Side-chain substitutions in a minibinder against peptide deformylase

A phenylalanine on a helix of Fusobacterium nucleatum subsp. nucleatum peptide deformylase offers an aromatic surface beside loops rich in glycine and aspartate. A 71-residue helical minibinder is modelled against this site. All structures and effects on binding are computed, not measured, and reflect how a predictive model judges the interface.

Target sequence: MVYKIKKYGEDVLKQIAKEVELSEINDEFRQFLDDMVETMYETDGVGLAAPQIGVSKRIFVCDDGNGVLRKVINPIIVPLTEETQEFEEGCLSVPGIYKKVERPKRVLLKYLNEYGKEVEEIAENFLAVVVQHENDHLDGILFIEKISPMAKRLIAKKLANIKKETKRIKEENE

Starting binder sequence: NEEEEERARRRERLREQFGEMFRRFRERLGEGATLEAALRAAKRNWNFFGFPPFDSLDEFFDFIEEVWEEQ

That target residue, Phe126, is surrounded by the binder's Leu14, Gln17, Phe18 and Met21 from helix 1, Asn45 and Phe49 from helix 2, and Phe51 from the following loop. Each design is made from, and compared with, the best sequence so far, called the parent sequence.

1. Q17W+F48Y is expected to reduce affinity sharply. In the parent sequence, Gln17 rests on target Phe126, while Phe48 of helix 2 lies among target Val46, Glu89, Val129 and His133. Both replacements are larger and may crowd the interface, but the variant cannot be placed reliably and neither substitution can be singled out. Both are discarded.

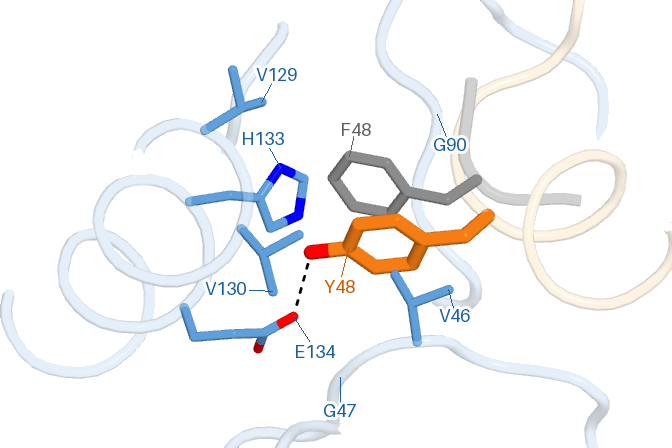
F48Y with target residues including Val46, His133 and Glu134; close-ups show the old side chain in gray, the new in orange and target residues in blue. Throughout, dashed lines are the polar contacts of just the one model drawn; the text follows the consensus of the predictions, so the two can differ.

2. F25Y gives higher predicted affinity and enters the parent sequence. Phe25, on binder helix 1, only grazes target Gly65 and Asn66, whereas tyrosine settles against Asn66. A ring with a polar edge plausibly suits this polar loop better.

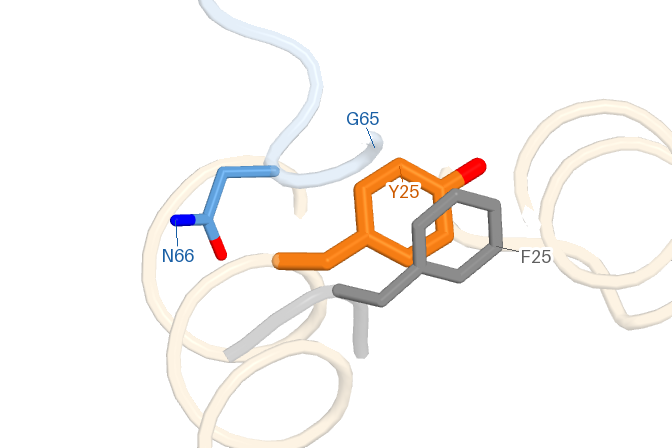
F25Y beside target Gly65 and Asn66.

3. N45M+N47H is predicted to stabilize the complex and is carried forward. On helix 2, Asn45 touches target Val46 and hydrogen-bonds to the Asp64 backbone; methionine instead lies against Asp64 and Phe126. His47 keeps the backbone bond to target Tyr98 but exchanges a hydrogen bond to target Asp44 for simple packing. Added nonpolar burial around Phe126 may outweigh the lost bonds, although the two substitutions are not separated.

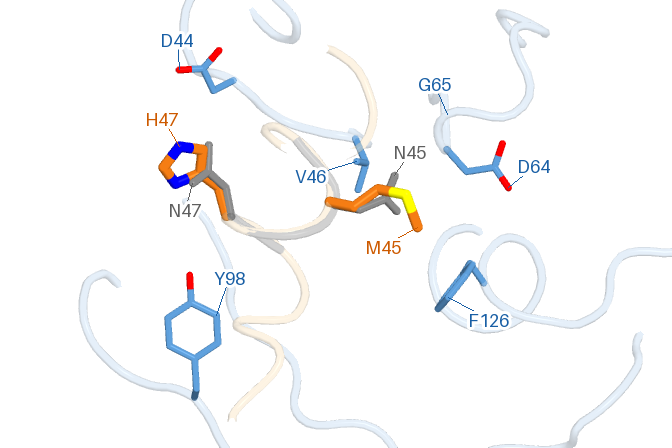
N45M+N47H with target Asp44, Val46, Asp64, Tyr98 and Phe126.

4. D58E leaves predicted affinity essentially unchanged and is not kept. Neither acid at this helix 3 position makes a persistent contact with the target, which probably explains why the extra length matters little.

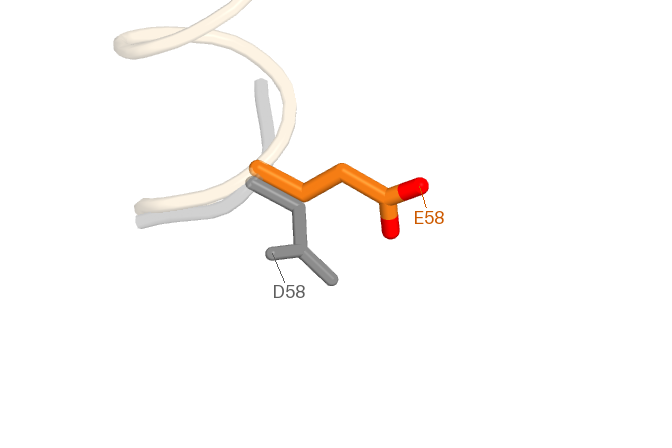
D58E, with no target residue near enough to be drawn.

5. With A41H+F49R, predicted affinity is far lower, and the parent sequence stands. On helix 2, Ala41 sits against target Gly65, and Phe49 fills a hydrophobic patch of target Phe87, Phe126, Val129 and Val130. No dependable arrangement emerges for the variant. Crowding at position 41, a buried charge at 49, or both could be responsible.

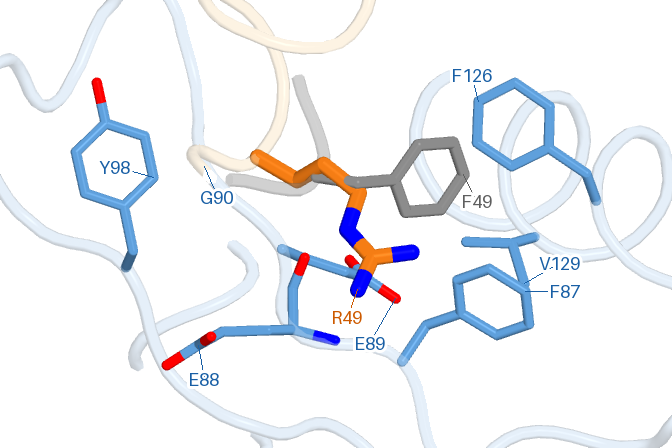
F49R with target residues including Phe87, Phe126 and Val129.

6. F18D+F49N is predicted to destabilize the complex severely and is dropped. Both binder phenylalanines contact target Phe126 in the parent sequence, and the variant's placement is uncertain. Short polar side chains presumably cover this nonpolar surface poorly, though the share of each is unknown.

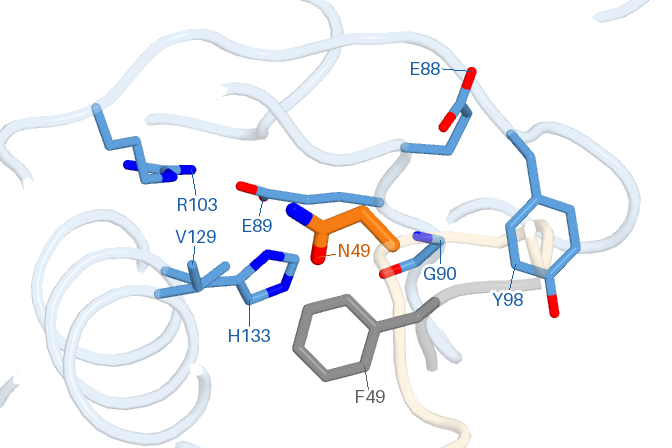
F49N, laid onto the earlier design's pose, with target residues including Glu89, Tyr98 and Val129.

7. R10P has little effect on predicted affinity and is not adopted. Arg10, on helix 1, forms a salt bridge with target Glu88 but also lies near the positive charge of target Lys100. Proline engages neither, so the lost attraction and the relieved repulsion may roughly cancel.

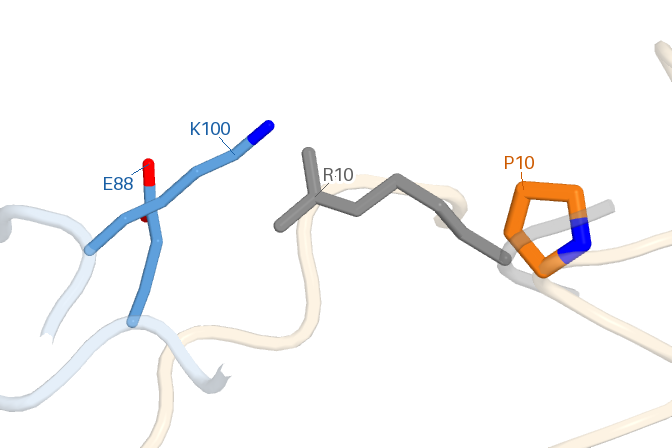
R10P near target Glu88 and Lys100.

8. Q17I+M45R is expected to reduce affinity greatly and is rejected. In the parent sequence, Gln17 touches target Phe87 and Phe126 and hydrogen-bonds to Asn125, while Met45 meets target Asp64 and Phe126. Isoleucine cannot form side-chain hydrogen bonds, and arginine brings charge to a largely nonpolar contact. Either might hurt, but the modelled complex is too uncertain to tell.

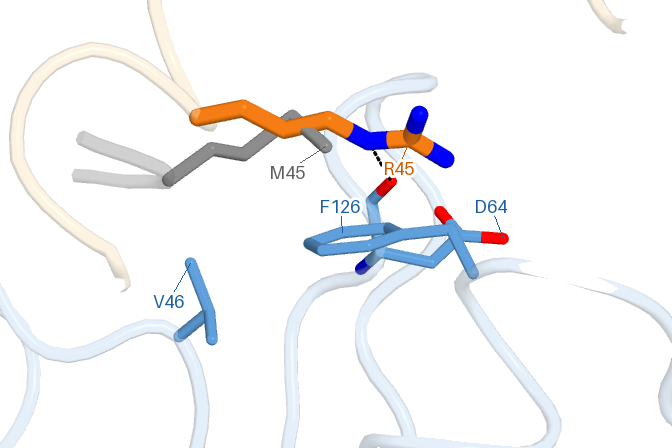
M45R with target Val46, Asp64 and Phe126.

9. M45R alone gives far lower predicted affinity, so it could account for the preceding result without Q17I. The binder again has no well-defined position. Despite the nearby target Asp64, the space beside Phe126 appears unsuited to a bulky charged group, and Met45 stays.

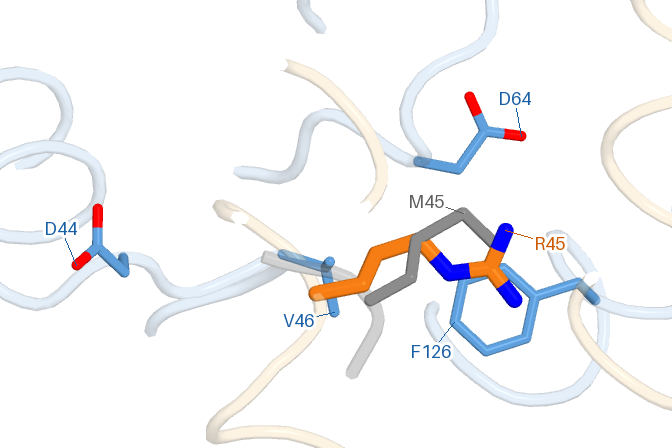
M45R with target Asp44, Val46, Asp64 and Phe126.

10. W46M is predicted to destabilize the complex strongly and is discarded. Both side chains at this helix 2 position merely brush target Tyr98, so direct contacts do not explain the result. Elsewhere, binder Arg44 loses its hold on target Gly45, and binder Gln17 loses a hydrogen bond to target Asn125. The tryptophan may support the binder's own fold.

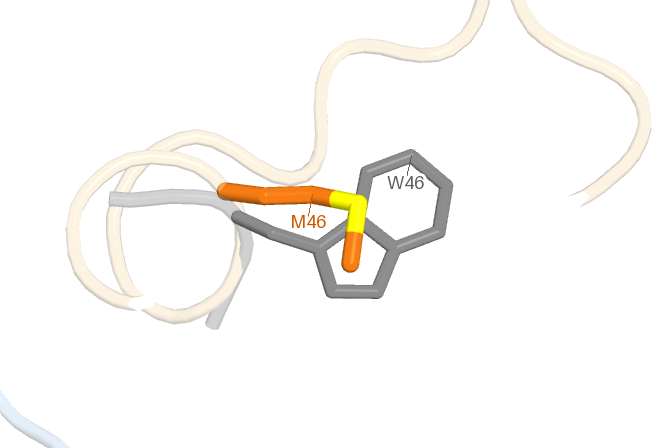
W46M, with no target residue within drawing distance.

11. R10P+R28V leaves predicted affinity about the same, and the parent sequence is retained. The salt bridge to target Glu88 disappears again. On helix 1, Val28 still touches target Val68 but lacks arginine's hydrogen bonds to the Asn66 and Gly67 backbone. Binder Leu29 now reaches target Gly67, perhaps compensating.

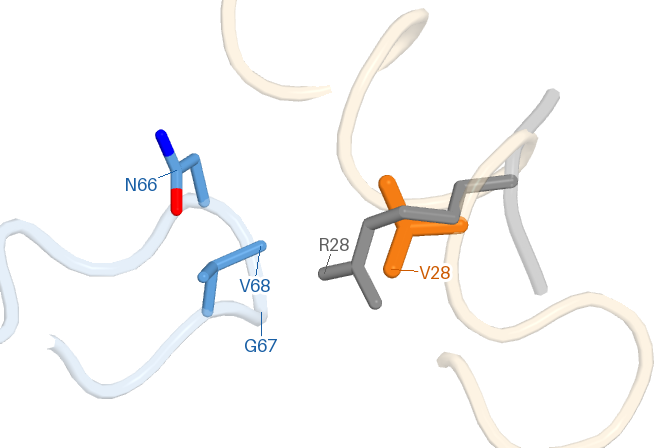
R28V beside target Asn66, Gly67 and Val68.

12. M45L is expected to reduce affinity and is not kept. Leucine still meets target Phe126 but no longer Asp64, and the neighbouring binder Arg44 loses hydrogen bonds to the backbone of target Gly45 and Asp63. Hydrophobicity alone thus seems insufficient; the flexible, unbranched methionine may fit without disturbing its neighbour.

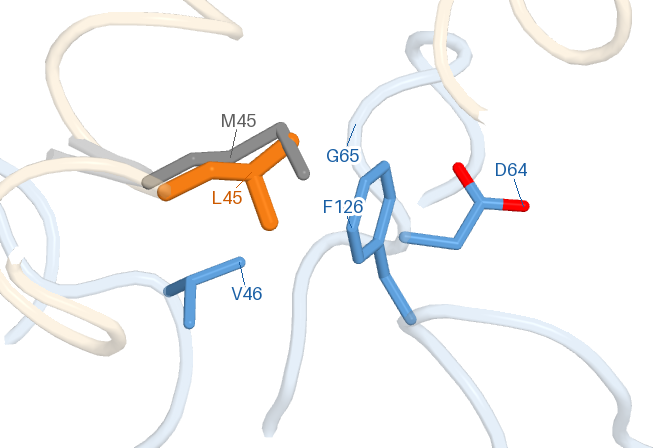
M45L with target Val46, Asp64, Gly65 and Phe126.

13. For F48Y alone, predicted affinity is lower, and phenylalanine stays. Tyrosine preserves the contacts with target Val46, Val130 and His133 and the backbone bond to Gly90, and even adds a hydrogen bond to Glu134. These contacts do not explain the decline. Possibly, stripping water from the hydroxyl costs more than the new bond returns.

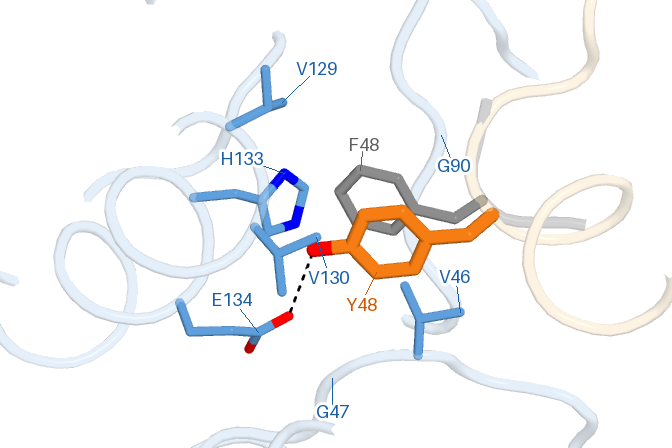
F48Y with target Val46, Gly90, Val130, His133 and Glu134.

14. R28N+H47N is expected to enhance affinity and becomes the parent sequence. Asn28 keeps a hydrogen bond to the target's Asn66 backbone, though not to Gly67. Asn47, the starting residue, recovers its bond to the backbone of target Asp44, and binder Lys43 regains a salt bridge with that aspartate. This restored network may underlie the gain, but neither substitution is tested alone.

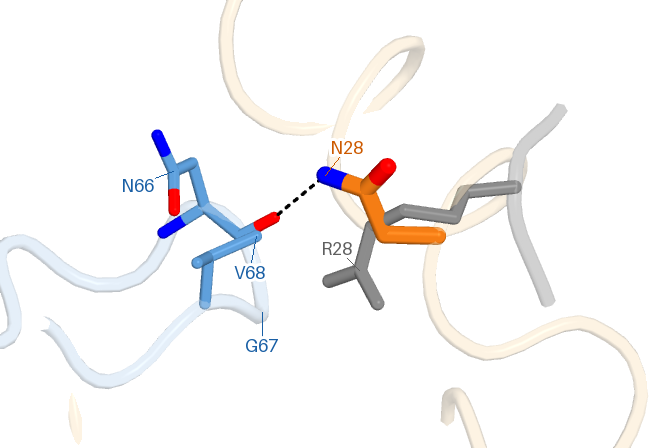
R28N beside target Asn66, Gly67 and Val68.

15. L29S+R44G is predicted to destabilize the complex and is set aside. Ser29, on helix 1, gives up leucine's contact with target Gly67. On helix 2, Arg44 lies against target Tyr41, bonds to the Gly45 and Asp63 backbone and pairs with the Asp63 charge, whereas glycine only skims Asp44 and Val46. Losing arginine looks the likelier cause, although the pair is not separated.

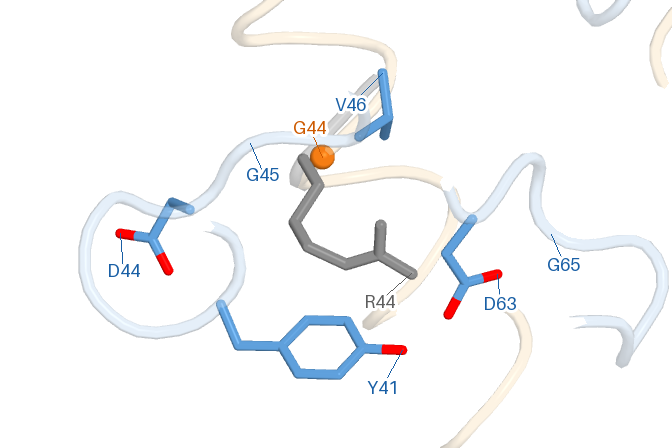
R44G with target residues including Tyr41, Asp44, Gly45 and Asp63.

16. M21H raises predicted affinity and joins the parent sequence. Histidine keeps methionine's contacts with target Gly65, Asn66 and Phe126 and adds hydrogen bonds to the Asp64 and Gly65 backbone, although binder Gln17 loses one to target Asn125. A polar ring seems well matched to this boundary between an aromatic side chain and an exposed loop.

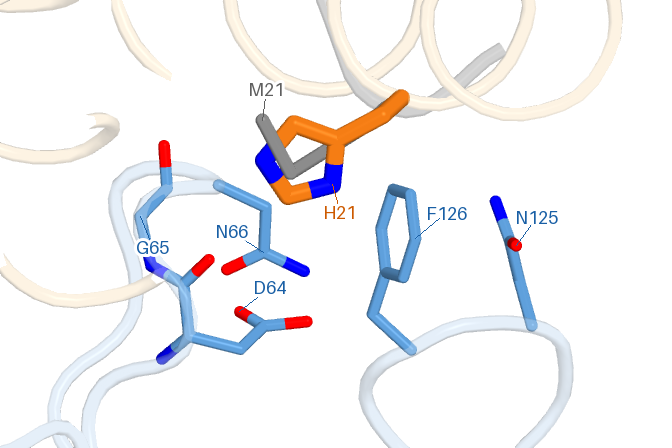
M21H with target Asp64, Gly65, Asn66 and Phe126.

17. R10F+N28R makes no appreciable difference to predicted affinity and is not adopted. Phe10 trades the salt bridge with target Glu88 for contact with Phe87, and Arg28 keeps the bond to target Asn66 while reaching Val68. Meanwhile, binder His21 lets go of target Gly65, so gains and losses may balance.

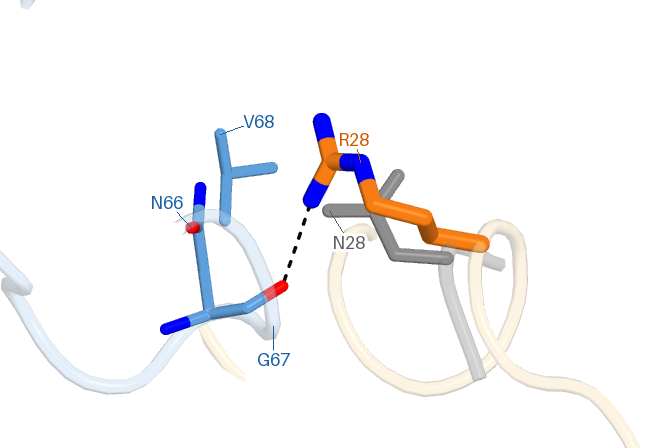
N28R beside target Asn66, Gly67 and Val68.

The best sequence overall is design 16, which carries M21H+F25Y+R28N+N45M relative to the start. Its predicted affinity is far higher than that of the starting binder, and its interface is modelled with confidence.

Final binder sequence: NEEEEERARRRERLREQFGEHFRRYRENLGEGATLEAALRAAKRMWNFFGFPPFDSLDEFFDFIEEVWEEQ

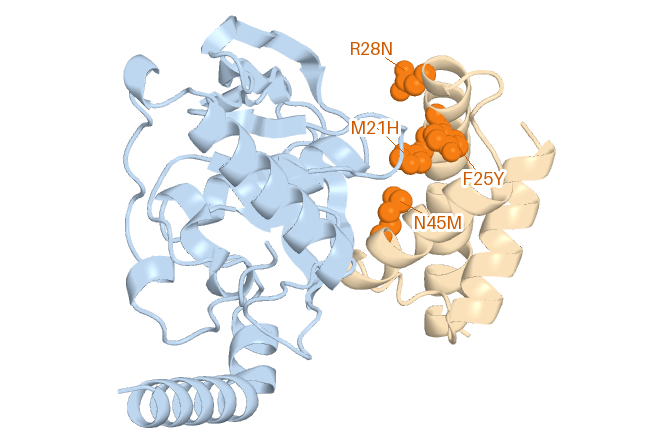
The final complex, with the target in pale blue, the binder in pale orange and side chains that differ from the start as orange spheres.

The predictions favor a largely nonpolar enclosure for target Phe126, built from binder Leu14, Phe18, Met45, Phe49 and Phe51, with Phe48 lying against target Val46 and His133. Methionine is preferred to leucine and especially arginine at position 45, phenylalanine to tyrosine at 48, and tryptophan to methionine at 46 despite its slight contact. Polar replacements for Phe18 and Phe49 look best avoided, though that evidence comes only from paired substitutions.

Along the target's loops, the predictions favor side chains that combine packing with polarity: binder His21 and Tyr25, each supported by a single substitution, and less certainly Asn28, Arg44 and Asn47, which hydrogen-bond to target backbone. Binder positions 10 and 58 tolerate the changes tried. An added hydrogen bond is no guarantee of higher predicted affinity, since new bonds accompany a gain at position 21 but a loss at position 48.